Redesigning a minibinder for a histidine kinase domain

The surface covered by the binder was one face of a β-sheet, with a short loop at its edge, in a histidine kinase domain-containing protein from Anaerobacillus alkalilacustris. Its strands displayed a mixture of hydrophobic, polar and charged side chains. All structures and binding effects described here were predicted by computation, and none is an experimental result.

Target sequence: MFNMRETCQELAPPLLSEMGLEQALQDLVEKFKLRSNSKLNIKIVESPNPLLNNDYKLVIYRIVQELLNNANKHAKATEVTILIQINDKNLKLSYQDNGVGTDLSLISTDRKKIGLVGMAGRVHSVGGHMKFNSEPNKGMIVQAEIPLK

The binder had 74 residues and two main helices. Its starting sequence was: PDVEEMTIEELEAEIRRLEARLRAFEALMDIYVENYPKASDEVREIMHKIMKEAMADEERLQKLMRALEEKKKQ

This is the structural model for those sequences.
Amino acid sequence: MFNMRETCQELAPPLLSEMGLEQALQDLVEKFKLRSNSKLNIKIVESPNPLLNNDYKLVIYRIVQELLNNANKHAKATEVTILIQINDKNLKLSYQDNGVGTDLSLISTDRKKIGLVGMAGRVHSVGGHMKFNSEPNKGMIVQAEIPLK
Amino acid sequence: PDVEEMTIEELEAEIRRLEARLRAFEALMDIYVENYPKASDEVREIMHKIMKEAMADEERLQKLMRALEEKKKQ
Repeated sequence: MFNMRETCQELAPPLLSEMGLEQALQDLVEKFKLRSNSKLNIKIVESPNPLLNNDYKLVIYRIVQELLNNANKHAKATEVTILIQINDKNLKLSYQDNGVGTDLSLISTDRKKIGLVGMAGRVHSVGGHMKFNSEPNKGMIVQAEIPLK
Repeated sequence: PDVEEMTIEELEAEIRRLEARLRAFEALMDIYVENYPKASDEVREIMHKIMKEAMADEERLQKLMRALEEKKKQ
């Protein structure tokens, strides 16, 4: 089956190419708020870094997009917090929600696991790594680190 | 405190203090993610608060670094 969502994710969104990562992420935040009653805390902390190219920006955009989509559709969270830190050496993303969580030891939760594995793959594709964990009724936590080269 | 009124020495000291706090945050997050299944509800709530504090610390650090750069140009 052809997956139109994955195909669209390979193309840069217009705001990212025209206005940069921060404005593109604000657009995601606004769309999330229209669909959700969750409180969203997001902070993007940037230092100028000439190594932060469009490939890195697209990966971060897609990860935030997927995390917010999961928070809206699956977590039933009342609060979501995202911190993005960009310095001269790396980019770090920290995510936490207080939603229903999931039992990562159960293979039967394939749809949520596929999304998490996909995000980890995107991070790996640019030389980074991603850790995540969750427990039923304890929400989810994600930490990604991408060295900027 | 208003960063425009701080001396270079005060800016440098506050920057070092915030950098130390952020390093501690990063170390705590590494441990927390690995041990999440064992975390109590109290630990989860504390870590969420610490994450919000790190957000504020990063914002203030940016302001301090900008102010320091401006003062050193004079």

Each variant was made from the current lead and compared with it. The starting design served as the first lead. It could not be placed on the target with confidence, so none of its residues had dependable contacts.

The first variant changed Val33 to Leu in the binder's first helix, replacing a compact, branched side chain with a longer one. Predicted binding was reduced. The variant had no reliable placement either, so the loss could not be traced to any contact.

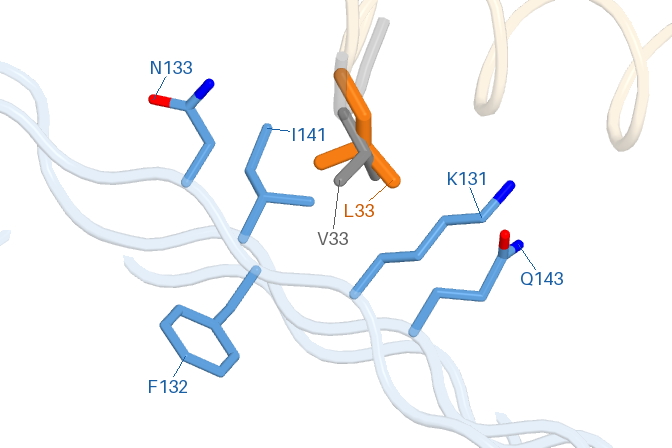
Val33 to Leu near target Lys131, Phe132, Asn133, Ile141 and Gln143, with the old side chain in gray, the new one in orange and target residues in blue. Each close-up shows one of several predicted models, with close polar atoms joined by dashes; only those that persist from model to model count as bonds in the text.

Two acidic residues of the first helix, neither with a known partner, were changed together: Glu26 to Phe and Asp30 to Ser. The pair underperformed in silico. Two negative charges had given way to an aromatic ring and a small hydroxyl group, but the binding position stayed uncertain and neither change could be blamed individually.

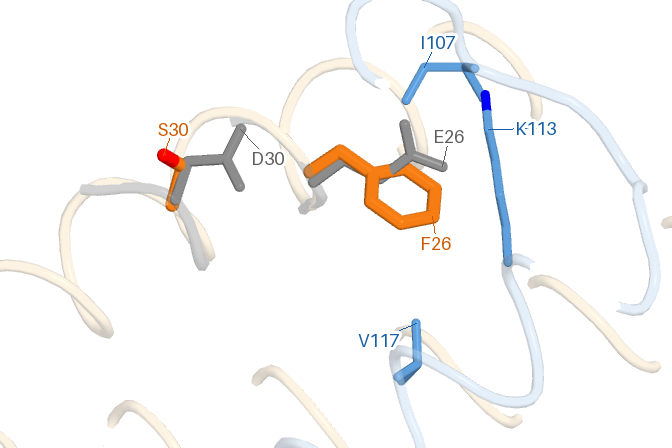
Glu26 to Phe and Asp30 to Ser near target Ile107, Lys113 and Val117, with the old binder laid onto the new pose.

Glu26 to Arg reversed the charge at the same position. This reduced predicted binding. No trustworthy complex emerged to show what the arginine faced.

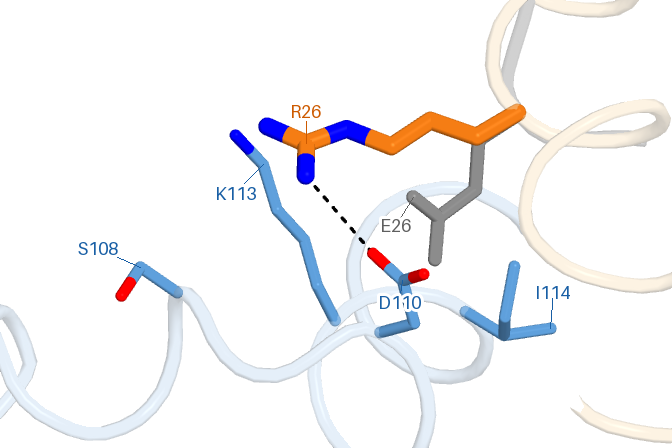
Glu26 to Arg near target Ser108, Asp110, Lys113 and Ile114, with the old binder laid onto the new pose.

Farther along the first helix, Tyr36 to Gln exchanged an aromatic ring with no established contacts for a flexible amide. The variant underperformed the current lead in silico. Glutamine offers less flat surface for packing, although the placement was too doubtful to show whether that mattered.

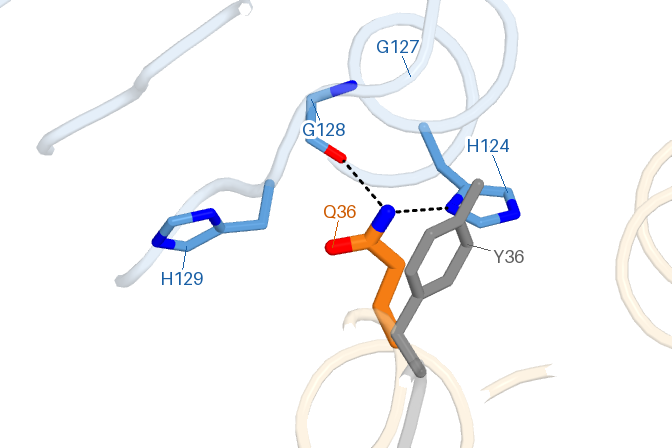
Tyr36 to Gln near target His124, Gly127, Gly128 and His129, with the old binder laid onto the new pose.

In the second helix, Met51 to Ile kept a hydrophobic side chain but made it shorter and stiffer. Predicted binding was reduced. Like the methionine, the isoleucine had no dependable partner, and the cause remained open.

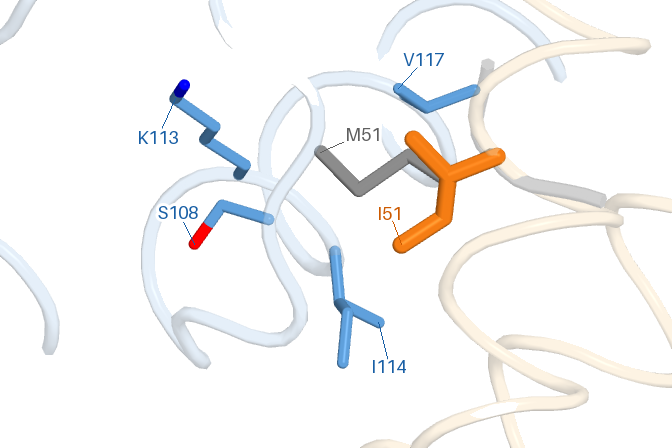
Met51 to Ile near target Ser108, Lys113, Ile114 and Val117, with the old binder laid onto the new pose.

Glu26 to Pro removed the acid and introduced a ring that ties back to the backbone. It underperformed in silico, again without settling on the target. Proline cannot donate the backbone hydrogen bond that a helix needs, so a disturbed first helix was a plausible reason.

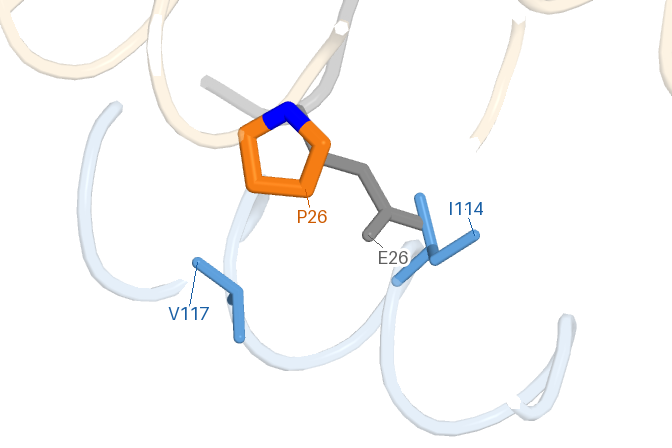
Glu26 to Pro near target Ile114 and Val117, with the old binder laid onto the new pose.

Glu58 to Lys reversed a charge in the second helix, at a residue with no assigned contacts. The result was a reduction in predicted binding. The modelled complex was too uncertain to explain it.

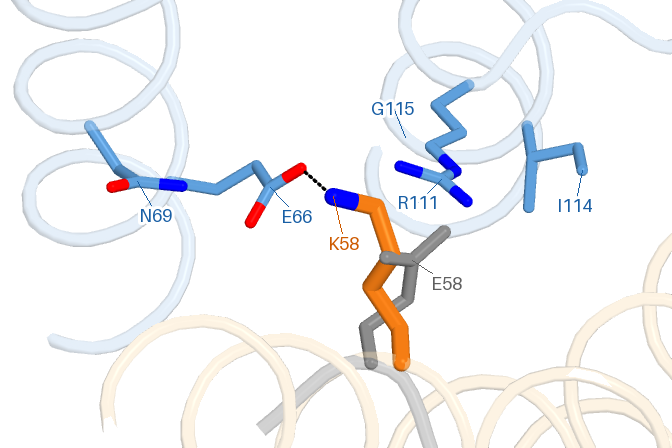
Glu58 to Lys near target Glu66, Asn69, Arg111 and Ile114, with the old binder laid onto the new pose.

Tyr36 to Leu tested an aliphatic replacement for the ring. This variant underperformed in silico and found no firm position. With both glutamine and leucine falling short, something particular to tyrosine, perhaps its size or shape, seemed useful here.

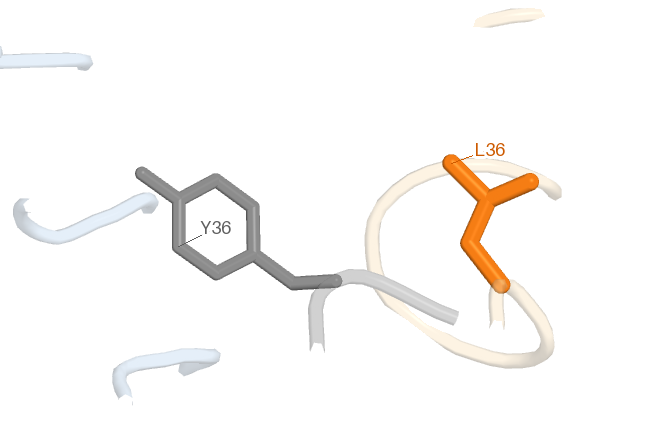
Tyr36 to Leu, with the old binder laid onto the new pose and no target residue close enough to be drawn.

Glu26 to Phe was then paired with Glu59 to Asp, which shortened an acidic side chain in the second helix. Neither glutamate had a known partner. Predicted binding was essentially unchanged, and the placement remained unreliable. Whether both changes were neutral or one offset the other could not be told, and the starting design stayed the lead.

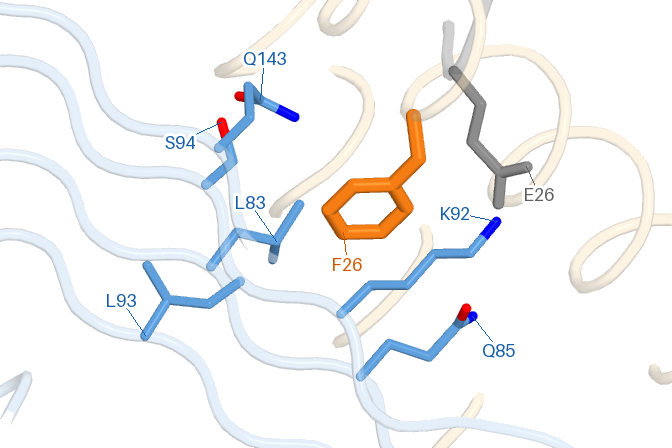
Glu26 to Phe near target Leu83, Gln85, Lys92, Leu93, Ser94 and Gln143.

Lys52 to Leu replaced a charged residue of the second helix, also without defined contacts, with a hydrophobic one. Predicted binding was improved, and this variant became the current lead. The binder now had a credible position on the sheet, with Leu52 resting against target Asn41. Leucine suits a helix and is easier to shield from water than lysine, which may have helped the binder settle, although this small contact hardly explained the whole effect.

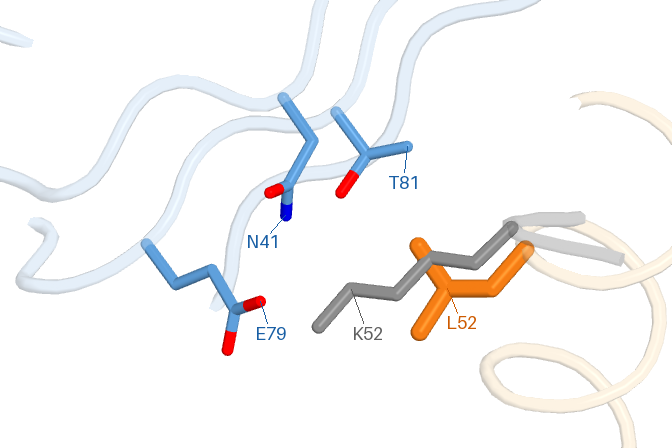
Lys52 to Leu near target Asn41, Glu79 and Thr81.

On the new lead, Phe25 to Asn was combined with Glu26 to Met. Phe25 had only grazed target Leu83 and Ser94, while Glu26 had lain against target Lys92 and formed a salt bridge with it. The variant underperformed in silico, and its position on the sheet was no longer secure. An aromatic ring and a charge pair had been removed together, so their shares of the loss could not be separated.

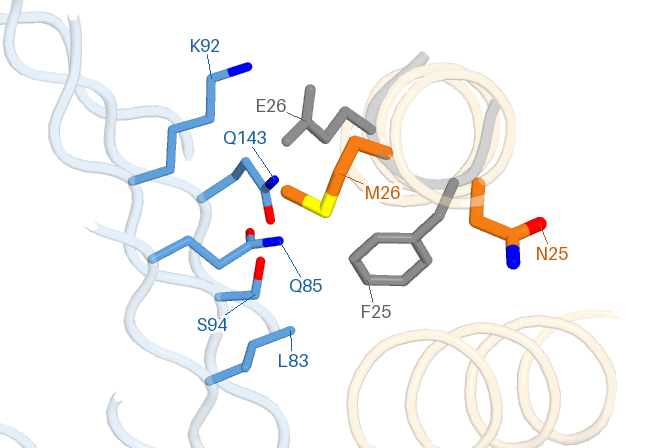
Phe25 to Asn and Glu26 to Met near target Leu83, Gln85, Lys92 and Ser94, with the variant laid onto the earlier design's pose.

Glu26 to Lys altered only the binder's side of the salt bridge with target Lys92. Predicted binding was sharply reduced. No dependable complex remained, and the likely reason was that a positive charge now faced another positive charge.

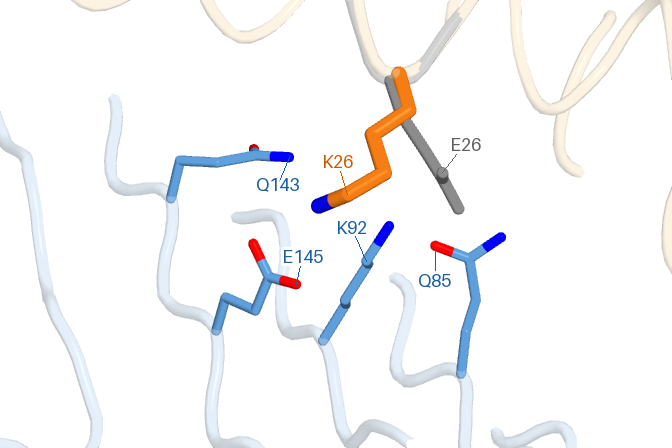
Glu26 to Lys near target Gln85, Lys92, Gln143 and Glu145, with the variant laid onto the earlier design's pose.

Glu26 to Arg was tried again, now in a lead where the glutamate paired with target Lys92. It underperformed in silico by a wide margin and also lost its defined placement. Arginine spreads its charge more widely than lysine, but the similar outcomes suggested that Lys92 repelled either one.

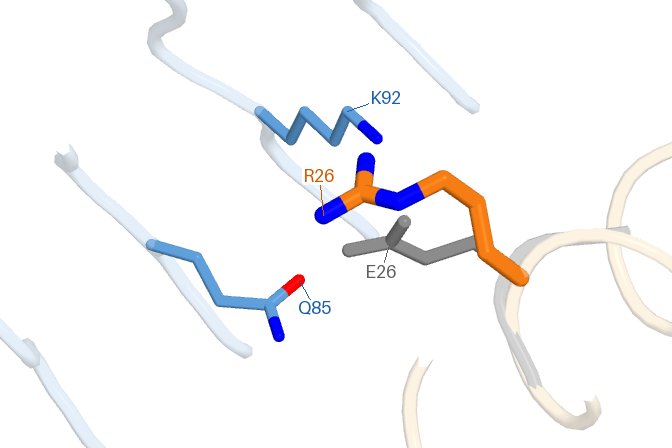
Glu26 to Arg near target Gln85 and Lys92, with the variant laid onto the earlier design's pose.

Pro37 to Gly removed a ring in the first helix that had rested on target Asn133 and Glu135. Predicted binding was about the same, and the change was not kept. Glycine retained only a faint contact with Glu135, which suggested that the proline's packing contributed little.

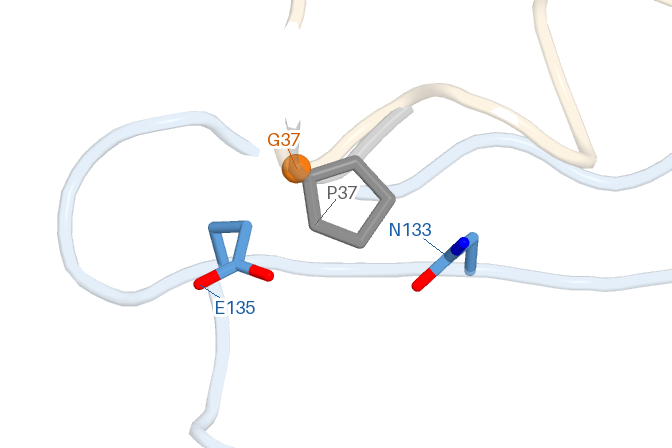
Pro37 to Gly near target Asn133 and Glu135.

Phe25 to Leu trimmed the side chain that lightly brushed target Leu83 and Ser94 while keeping it hydrophobic. Predicted binding was reduced, and the binder's position became uncertain. Such slight contacts did not account for the loss. The ring may have supported the binder's own helix packing or supplied bulk that leucine lacked, which would also fit the earlier variant containing Asn25.

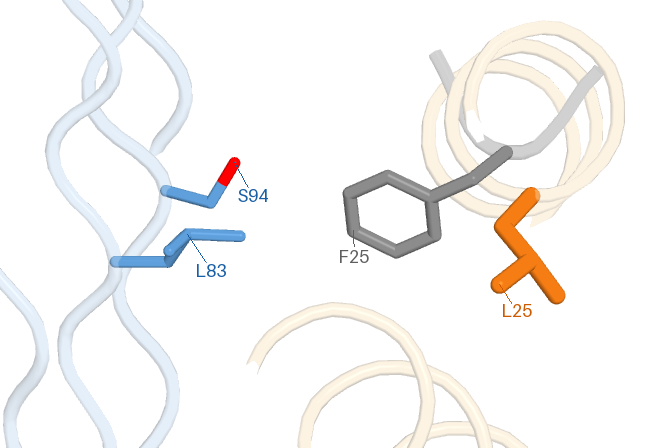
Phe25 to Leu near target Leu83 and Ser94.

Glu26 to Phe was next made alone, replacing the salt-bridge partner of target Lys92 with an uncharged ring. It far outperformed the current lead in silico and took its place, carrying Leu52 forward. Phe26 lay against target Leu83, Gln85 and Lys92. Elsewhere, binder Phe25 now pressed on target Ser94, Met51 reached Gln96 and Glu58 reached Leu83, while binder Met29 lost its contact with target Ile141.

The ring probably covered Leu83 and the hydrocarbon portions of Gln85 and Lys92 well enough to outweigh an exposed salt bridge. Losing that bridge was therefore tolerable, which pointed to repulsion as the trouble with lysine and arginine. Phe26 had brought no gain in two earlier variants, but both lacked Leu52 and carried another change, so its benefit appeared to depend on context.

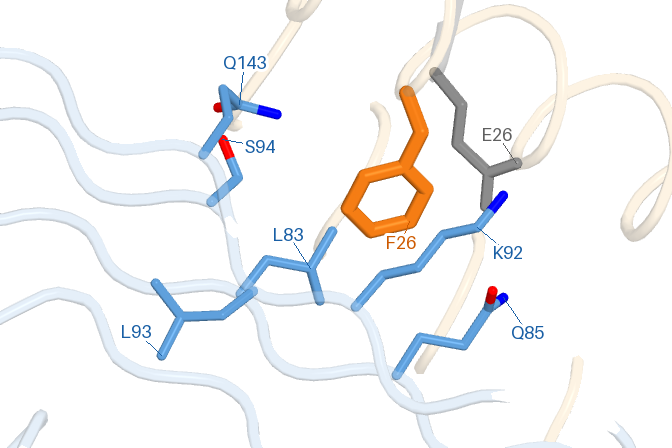
Glu26 to Phe near target Leu83, Gln85, Lys92, Leu93, Ser94 and Gln143.

Glu58 to Ala and Met65 to Tyr were made together in the second helix. Glu58 had touched target Lys43, Val45 and Leu83 and formed a hydrogen bond with Gln85, whereas Met65 had no consistent contact. Predicted binding was greatly improved, and both changes joined Phe26 and Leu52 in the current lead.

Ala58 touched only target Val45, while Tyr65 lay across Val45, Glu46, Ser47 and Pro48, where the strand runs into a loop. Binder Leu22 gained a contact with target Gln85, and Phe26 extended to Leu93 and Ser94. Binder Met51 left target Tyr95, and Leu52 left Asn41. The tyrosine may have anchored the edge of the site, and the alanine may have spared the cost of burying an acid near hydrophobic residues. Neither change was tested alone, so the gain belonged to the pair.

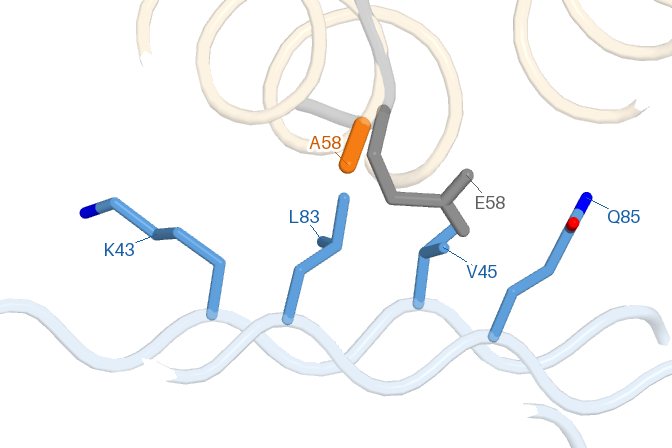
Glu58 to Ala near target Lys43, Val45, Leu83 and Gln85.

Leu22 to Val shortened the first-helix residue that rested on target Gln85. The variant underperformed in silico. Valine still touched Gln85, so the contacts alone gave no explanation. Its shorter reach or its weaker tendency to form helices may have been responsible.

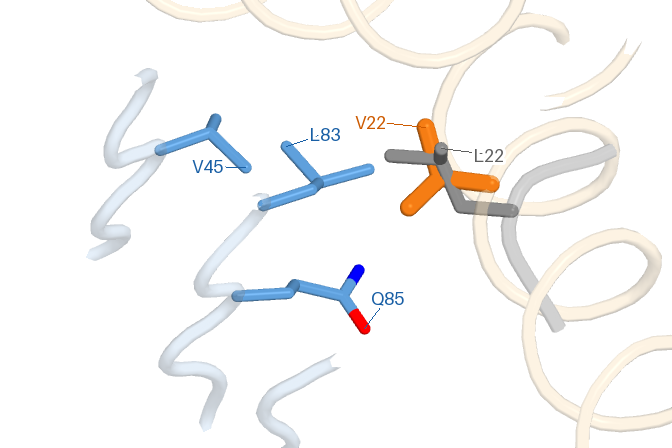
Leu22 to Val near target Val45, Leu83 and Gln85.

Met55 to His changed a second-helix residue that spread across target Asn41, Ile42, Lys43, Thr81 and Leu83. Predicted binding was heavily reduced, and the binder could no longer be placed reliably. A flexible, nonpolar methionine can adapt to the surface between neighbouring strands, and the rigid, polar histidine ring probably could not.

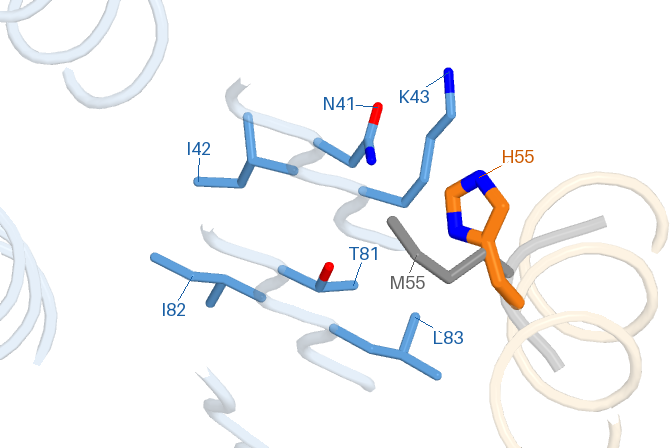
Met55 to His near target Asn41, Ile42, Lys43, Thr81, Ile82 and Leu83, with the variant laid onto the earlier design's pose.

The best design overall carried Glu26 to Phe, Lys52 to Leu, Glu58 to Ala and Met65 to Tyr. It far outperformed the starting design in silico, and its interface was predicted with confidence.

Final sequence: PDVEEMTIEELEAEIRRLEARLRAFFALMDIYVENYPKASDEVREIMHKIMLEAMADAERLQKLYRALEEKKKQ

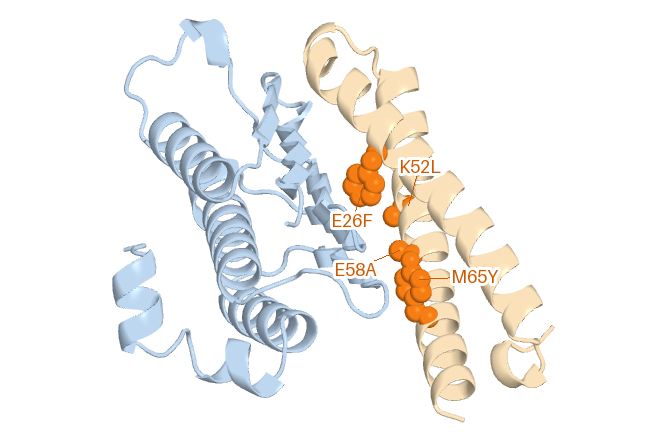
The whole final complex, with the target in pale blue, the binder in pale orange and the side chains that differ from the start as orange spheres.

For this target, the predictions favored broad, uncharged side chains over the middle of the sheet. In the binder's first helix, that meant phenylalanines at 25 and 26, covering the patch around target Leu83, Gln85, Lys92 and Ser94, with leucine at 22 against Gln85. In the second helix, they favored flexible methionine at 55, beside target Lys43, Thr81 and Leu83, and the combination of a small residue at 58 with tyrosine at 65, over target Val45 and the loop at Pro48. Leucine at 52 helped establish the modelled complex, although it ended without a steady target contact.

Binder Val33 lay against target Lys131, Phe132, Ile141 and Gln143, Tyr36 stretched from Asn133 to Lys138 and Ile141, and Met51 covered Thr81, Ile82, Ser94 and Gln96. The predictions favored keeping all three, with the caution that their replacements were tried only before the binder had a reliable position. Binder Glu34 and Asp41 formed salt bridges with target Lys131 and Lys138, respectively, though their value was untested. Binder Asp30 made a hydrogen bond with target Gln143 but sat near the like charge of Glu145.

The predictions argued most strongly against a positive charge at binder position 26, facing target Lys92, and against histidine at 55. They also disfavored smaller side chains at 22 and 25, and proline at 26 within the first helix.